User: A histidine stands out among the leucines and acidic residues of a helical site on my target, the FliG C-terminal domain-containing flagellar motor switch protein from the Microgenomates group. I am starting from a 94-residue minibinder.

Target: MKKYFYSHLITLDILETELDTLILSKEEKKELLDLAHQSIHHTVVDAILSHLSDEDKEIFLRLLAEGNHDKVWEHLNEKTDKIEDKIIEAAEEIKKQLHSDIKKIKGK

Starting binder: SSSSSYSERKELYYLRFTALLYFAIRRDKKKKKPSKIDVADFFIEFIENNPSEGLEEVLEWLKELRKEAEKEGISKEDIFKKILKEIKEEMKKQ

Predicted structure:
Amino acid sequence: MKKYFYSHLITLDILETELDTLILSKEEKKELLDLAHQSIHHTVVDAILSHLSDEDKEIFLRLLAEGNHDKVWEHLNEKTDKIEDKIIEAAEEIKKQLHSDIKKIKGK
Amino acid sequence: SSSSSYSERKELYYLRFTALLYFAIRRDKKKKKPSKIDVADFFIEFIENNPSEGLEEVLEWLKELRKEAEKEGISKEDIFKKILKEIKEEMKKQ
């Protein structure tokens, strides 16, 4: 597994602690964390795309697929103001939603 | 992969997260494994009670699949299997 270009900005420690309050097999916990990572990743990318022109979206997606994190950051910092804050905000919103969903389903 | 695919894929990963979470919590709480029919109805009910911009299309898609399966005589359990298969196929497209 490779870290995403934004991985240093994001932690799932709180979500993992909440999952530890459930009776889960090792495999179930791993799958839930993997799905949370994927949900966060796609949410973050979707948010980034919402701040880019169509031309810059295409460039971003190509750089993302190539896996060159430095070039991704260079592109985003050139084209979008405060992109790190926007990434953090998008990730926190989806993490908050995931945490809220755990509570809702536990209450049912 | 287009920009719209990321919006759709976030919803699919979110749905799989809630499905697995539902299975785990319901198994624990009731000491029983929930049926796949219960899970399909849970998805529809959950989305109807928690609407969001990205889930309206998913909800209509789920209802259409259920309607098509009922017309063809497919059980609710088979509708759930069809939904999971479609979600897995959408996840492969990236």

Advisor: Every structure here, and every gain, loss or tie, is a computed estimate rather than a measurement. Each round is compared with the template, the best design so far.

User: Is S3M with I25W and D28F an improvement on the start?

Advisor: No, it is a predicted step backward. All three put larger, hydrophobic side chains on the binder's first helix. Neither design docks reliably, so contacts cannot explain the result.

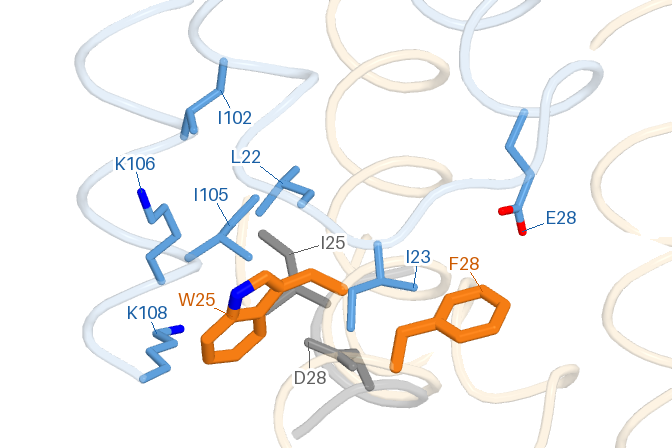
I25W and D28F near target Leu22, Ile23 and Ile105, with old side chains gray, new ones orange and target residues blue. Here and below, any dashes link polar atoms that lie close in one sampled model; the text follows the consensus of the predictions, so the two can differ.

User: How does Y6K with Y13Q and F17L fare?

Advisor: It is predicted to fare worse. The first helix gives up three aromatic rings, but its placement remains too uncertain to say what they touch.

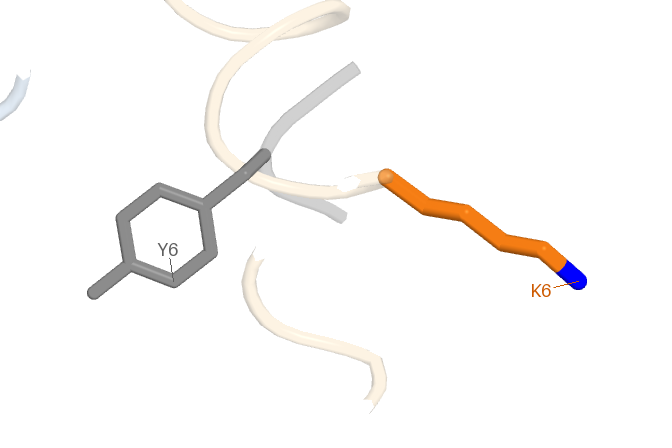
Y6K, with the old binder laid onto the new pose and no target residue close enough to draw.

User: Evaluate the effect of K10E and Y13Q on affinity.

Advisor: Predicted affinity decreases. The first helix has a charge reversed and a ring removed, again with no dependable pose to interpret.

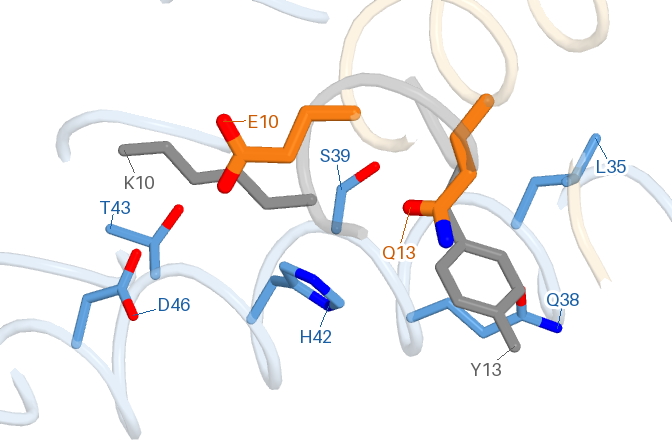
K10E and Y13Q near target Gln38, His42 and Asp46.

User: Which binds more tightly, the template or Y14R with R16A?

Advisor: The variant is predicted to, and it becomes the template. A defined pose emerges: on the first helix, binder Arg14 forms a salt bridge with target Asp101 and a hydrogen bond to Gln97, while binder Ala16 rests against target Leu35. Placing positive charge by an acid and removing it beside a leucine could both help.

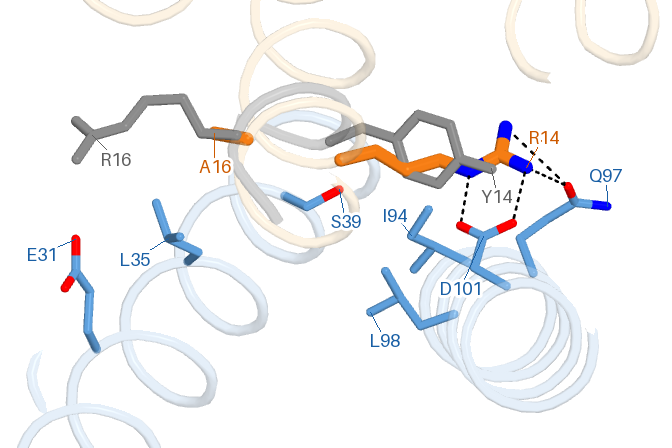
Y14R and R16A near target Leu35, Gln97 and Asp101.

User: After S3Q and K10G, does binding go down?

Advisor: No, predicted binding stays about level, and the template is kept. Binder Gly10 retains the backbone hydrogen bond to target Ser39 but loses the lysine's packing on His42 and Thr43 and its salt bridge to Asp46. Binder Gln3 adds a hydrogen bond to target Lys57, which may compensate.

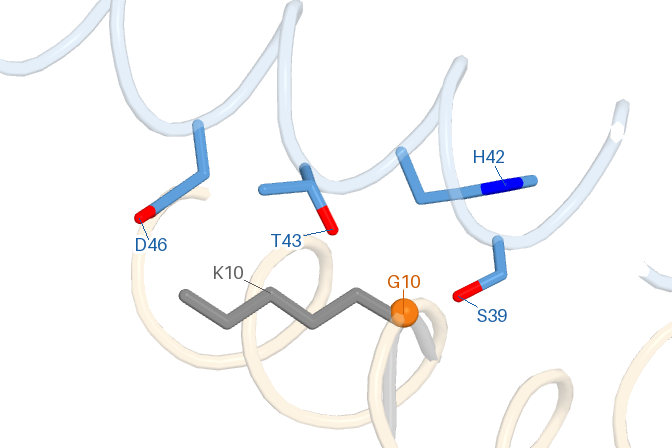
K10G near target Ser39, His42, Thr43 and Asp46.

User: Do K10R and Y13W weaken the interaction?

Advisor: Yes, the modelled interaction weakens. Binder Arg10 keeps the salt bridge to target Asp46 but loses the backbone bond to Ser39, while binder Trp13 additionally reaches target Leu35. The bulkier pair may sit less well against this target helix.

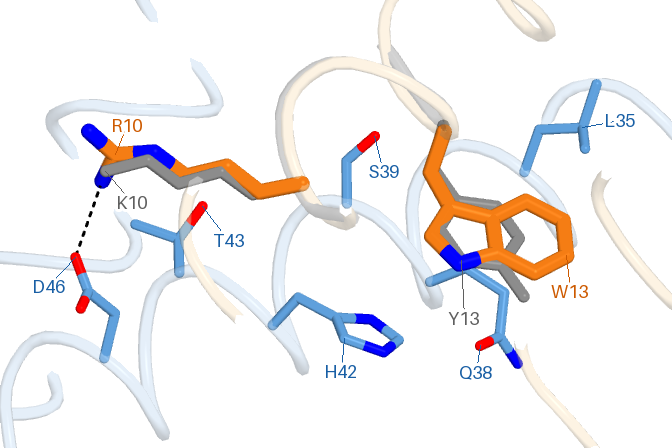
K10R and Y13W near target Leu35, Ser39, His42 and Asp46.

User: Is F46W with M91I an improvement?

Advisor: Yes, a large predicted improvement, and both are carried forward. Their own contacts do not explain it: Trp46, on the binder's second helix, only grazes target Asp101, where phenylalanine packed, and position 91, on the fourth, has no lasting contact either way. The binder may settle differently, since its Leu21, Tyr22 and Lys31 gain contacts with target Leu22, Lys108 and Lys106 respectively, although its Glu45 loses a salt bridge to Lys108.

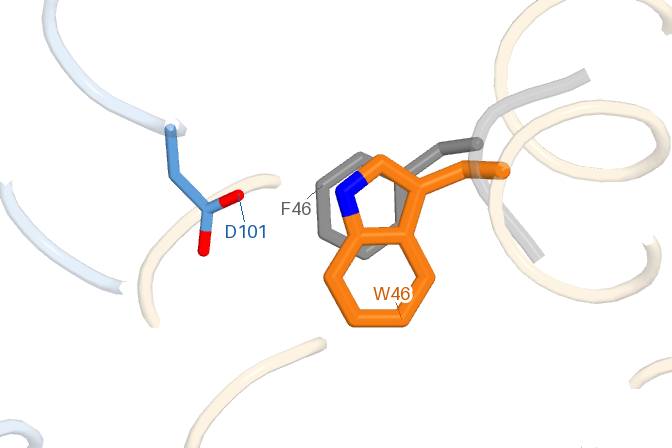
F46W beside target Asp101.

User: How does Y22I with F23A fare?

Advisor: Far worse, by prediction. On the first helix, binder Ile22 still meets target Ile105 but lacks tyrosine's reach to Lys108, and binder Thr18 loses its hydrogen bond to target Asp101. Binder Phe23 only brushed target Glu28, though its ring might support the binder's fold.

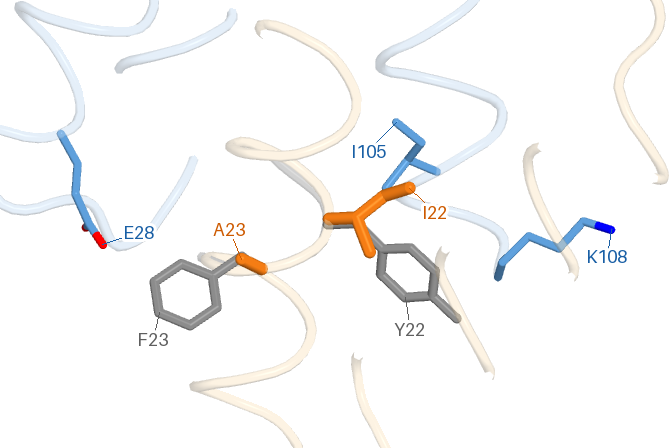
Y22I and F23A near target Glu28, Ile105 and Lys108.

User: What do K10A, A16R and L20A do to affinity?

Advisor: Computed affinity falls sharply. Binder Leu20 lay against target Glu31, Leu32 and Leu35, which alanine hardly reaches, and binder Ala10 cannot pair with target Asp46. Binder Arg16 returns a charge beside target Leu35. Any of these could contribute.

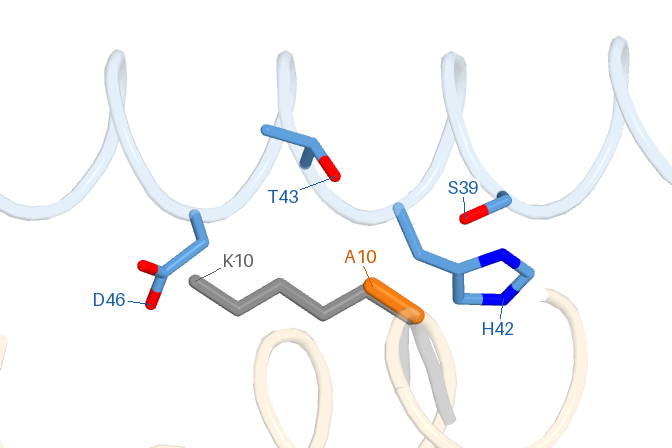
K10A near target His42, Thr43 and Asp46.

User: Compare Y22Q plus A24K with the template: which binds more tightly?

Advisor: The template, by a wide predicted margin. Binder Lys24 gains a salt bridge to target Glu28, but binder Gln22 lacks the ring's contact with target Lys108, and binder Phe42 also loses that lysine. The new charge pair apparently cannot offset the losses.

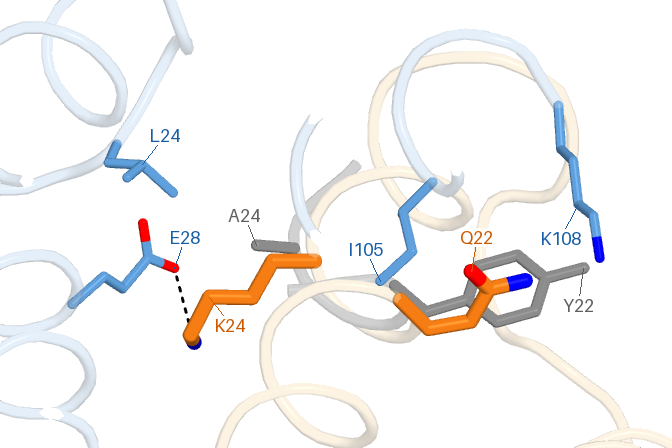
Y22Q and A24K near target Leu24, Glu28, Ile105 and Lys108.

User: Does binding go down after Y13F and Y22L?

Advisor: Yes, predicted binding drops steeply. Binder position 13 loses target Leu35, and binder position 22 again loses target Lys108. Both replacements are hydrophobic, which suggests that this alone does not substitute for tyrosine at one or both positions.

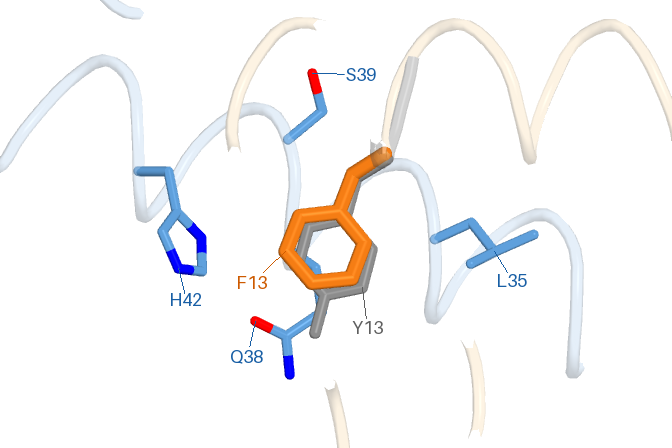
Y13F near target Leu35, Gln38, Ser39 and His42.

User: Do I25V and K88H weaken the interaction?

Advisor: Yes, it is expected to weaken. Binder Val25 still touches target Ile105, but His88, on the binder's fourth helix, loses lysine's salt bridge to target Glu31, plausibly because it is shorter and mostly uncharged. Binder Tyr22 also slips off target Lys108.

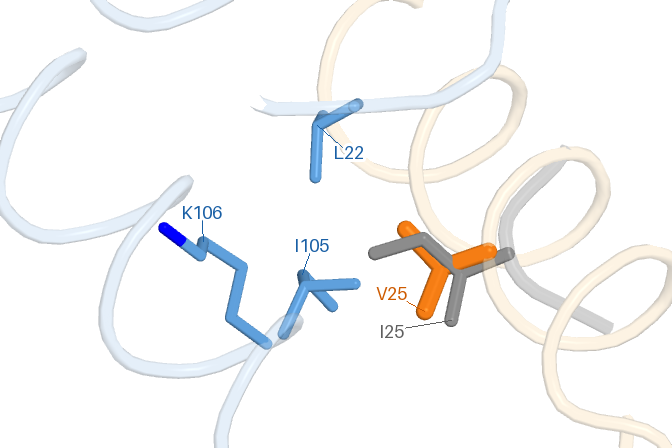
I25V near target Leu22, Ile105 and Lys106.

User: Is S3Q with K32P and N49E an improvement?

Advisor: Yes, a predicted improvement, and this becomes the template. None of the old residues held a steady contact. Now binder Gln3 lies against target Leu49 and hydrogen-bonds to Lys57, while Glu49, on the binder's second helix, forms a salt bridge with target Lys104. Pro32, in a binder loop, makes no lasting contact. Longer reach and complementary charge may both help, but the credit cannot be divided.

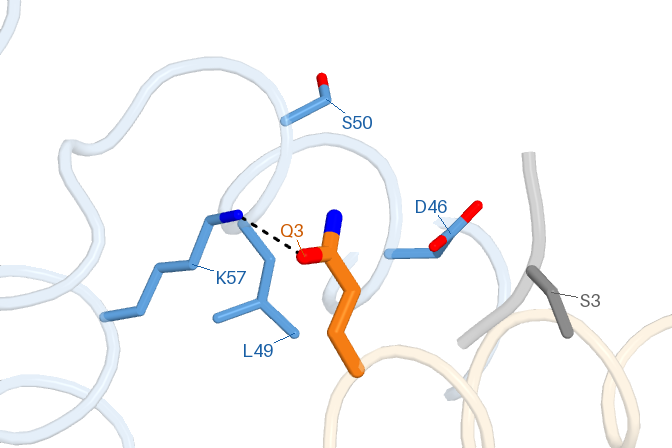
S3Q near target Leu49 and Lys57, with the old binder laid onto the new pose.

User: How does T18F with D28K fare?

Advisor: About equally in the predictions, so the template stays. Binder Phe18 spreads from target Ile105 onto Asp101 and Lys104, but binder Phe42 loses Ile105, perhaps an even trade. Binder position 28 touches target Ile23 with either charge.

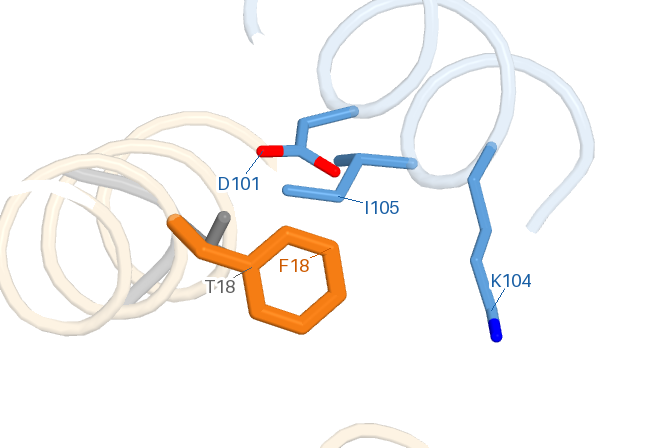
T18F near target Asp101, Lys104 and Ile105.

User: Evaluate the effect of Y13T and L20Y on affinity.

Advisor: Predicted affinity decreases greatly. The small binder Thr13 misses target Leu35, as does binder Ala16 now, and binder Lys10 loses its backbone bond to target Ser39. Binder Tyr20 keeps leucine's partners and adds target Glu28, but its bulk may displace the helix.

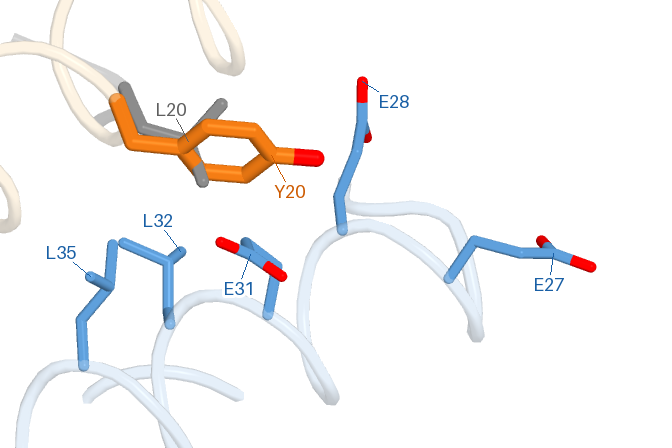
L20Y near target Glu28, Glu31, Leu32 and Leu35.

User: Which binds more tightly, the template or S7R with K30Q and L62A?

Advisor: The template is predicted to. Arg7, on the binder's first helix, gains a salt bridge to target Asp46 while binder Lys10 loses its own, and binder Leu20 leaves target Leu35. Binder positions 30, in a loop, and 62, on the third helix, have no stable target contact, though trimming the leucine might loosen the fold.

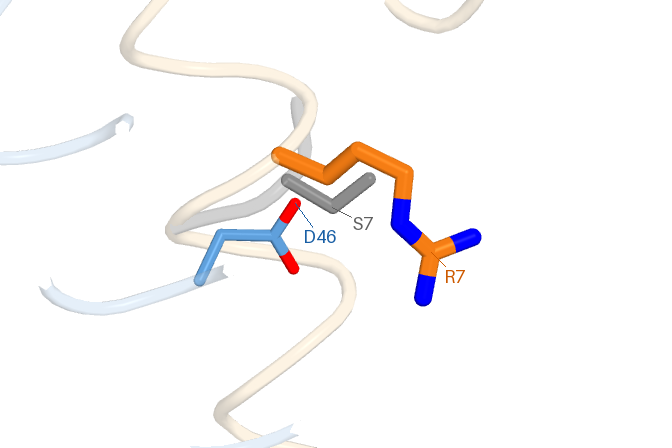
S7R beside target Asp46.

User: After K10A, R27K and D28K, does binding go down?

Advisor: Yes, computed binding goes down. Binder position 10 loses its salt bridge to target Asp46, and binder Lys27 fails to keep arginine's bridge to target Glu28. Binder position 28 still meets target Ile23. The lost charge pairs are a plausible cause.

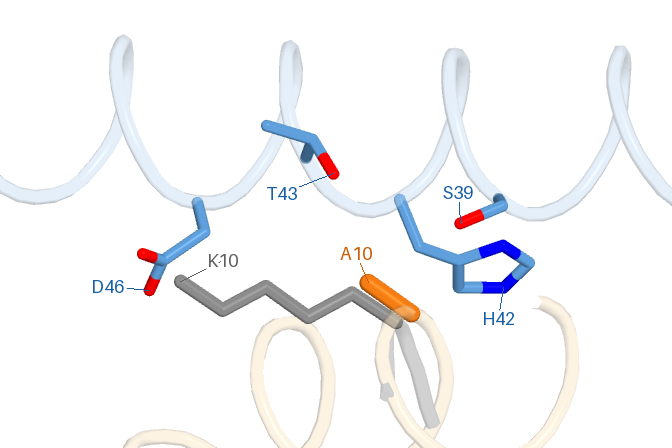
K10A near target Ser39, His42 and Asp46.

User: Do S7R and A24L weaken the interaction?

Advisor: No, the predicted interaction is essentially unaffected, and neither is kept. Binder Arg7 again pairs with target Asp46, and the binder's new Leu24 presses on target Leu24, Glu28 and Leu32, a patch alanine scarcely reached. The contacts do not explain why no gain follows.

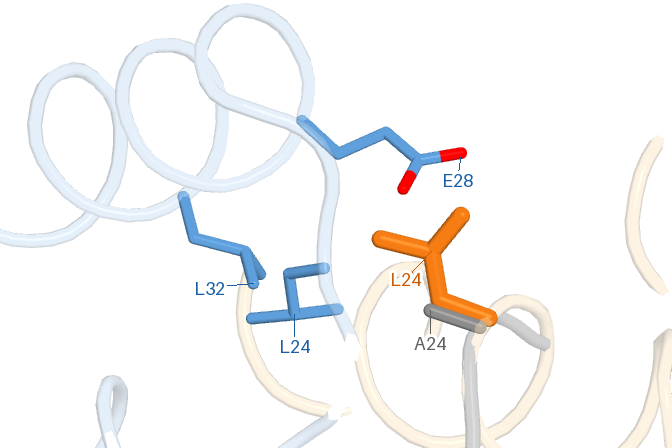
A24L near target Leu24, Glu28 and Leu32.

User: Is K10F with Y22Q an improvement?

Advisor: No, it is a large predicted step backward. In the template, binder Lys10 pairs with target Asp46 and binder Tyr22 covers target Ile105 and Lys108. The variant no longer docks reliably, perhaps because two separate holds are disturbed together.

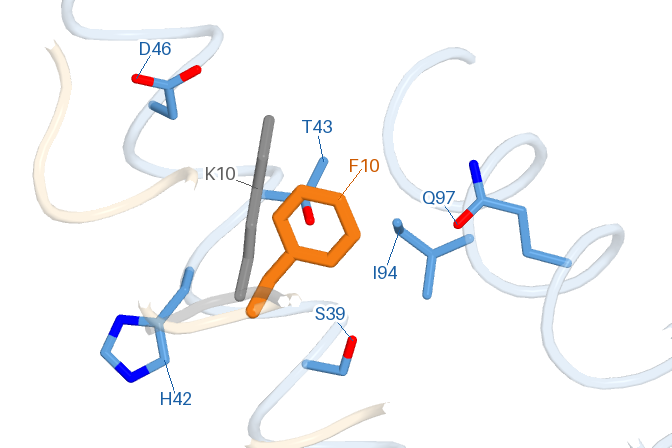
K10F near target His42, Thr43, Asp46 and Gln97.

User: Which design is best overall?

Advisor: The template carrying S3Q, Y14R, R16A, K32P, F46W, N49E and M91I. It is predicted to bind far better than the start, with a confidently modelled interface.

Final binder: SSQSSYSERKELYRLAFTALLYFAIRRDKKKPKPSKIDVADFFIEWIEENPSEGLEEVLEWLKELRKEAEKEGISKEDIFKKILKEIKEEIKKQ

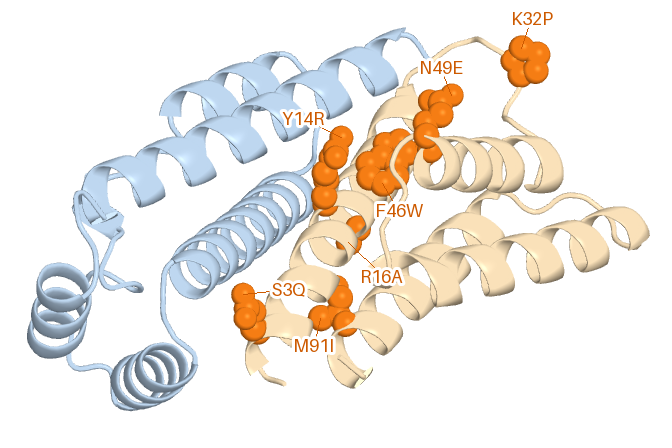
The whole final complex, target pale blue and binder pale orange, with side chains that differ from the start as orange spheres.

User: What does this target want from a binder?

Advisor: The predictions favor a long first helix with a hydrophobic center: binder Ala16, Phe17, Leu20, Leu21 and Ile25 together cover target Leu32, Leu35, Leu98, Ile102 and Ile105. Tyrosines extend that face, with binder Tyr6 and Tyr13 against target His42, and binder Tyr22, alongside Phe42, against target Ile105 and Lys108.

Around it, they favor complementary polar groups. Binder Lys10, Arg14, Arg27 and Lys88 meet target Asp46, Asp101, Glu28 and Glu31 respectively, while binder Glu49 and Gln3 meet target Lys104 and Lys57. Binder Trp46 and Ile91 are favored as a pair, perhaps indirectly.

They disfavor replacing binder Tyr13 or Tyr22, shrinking or enlarging Leu20, and generally giving up those salt bridges, although all this evidence comes from combined changes. Extra contacts at binder positions 7, 18 and 24 bring no predicted gain in the combinations tried.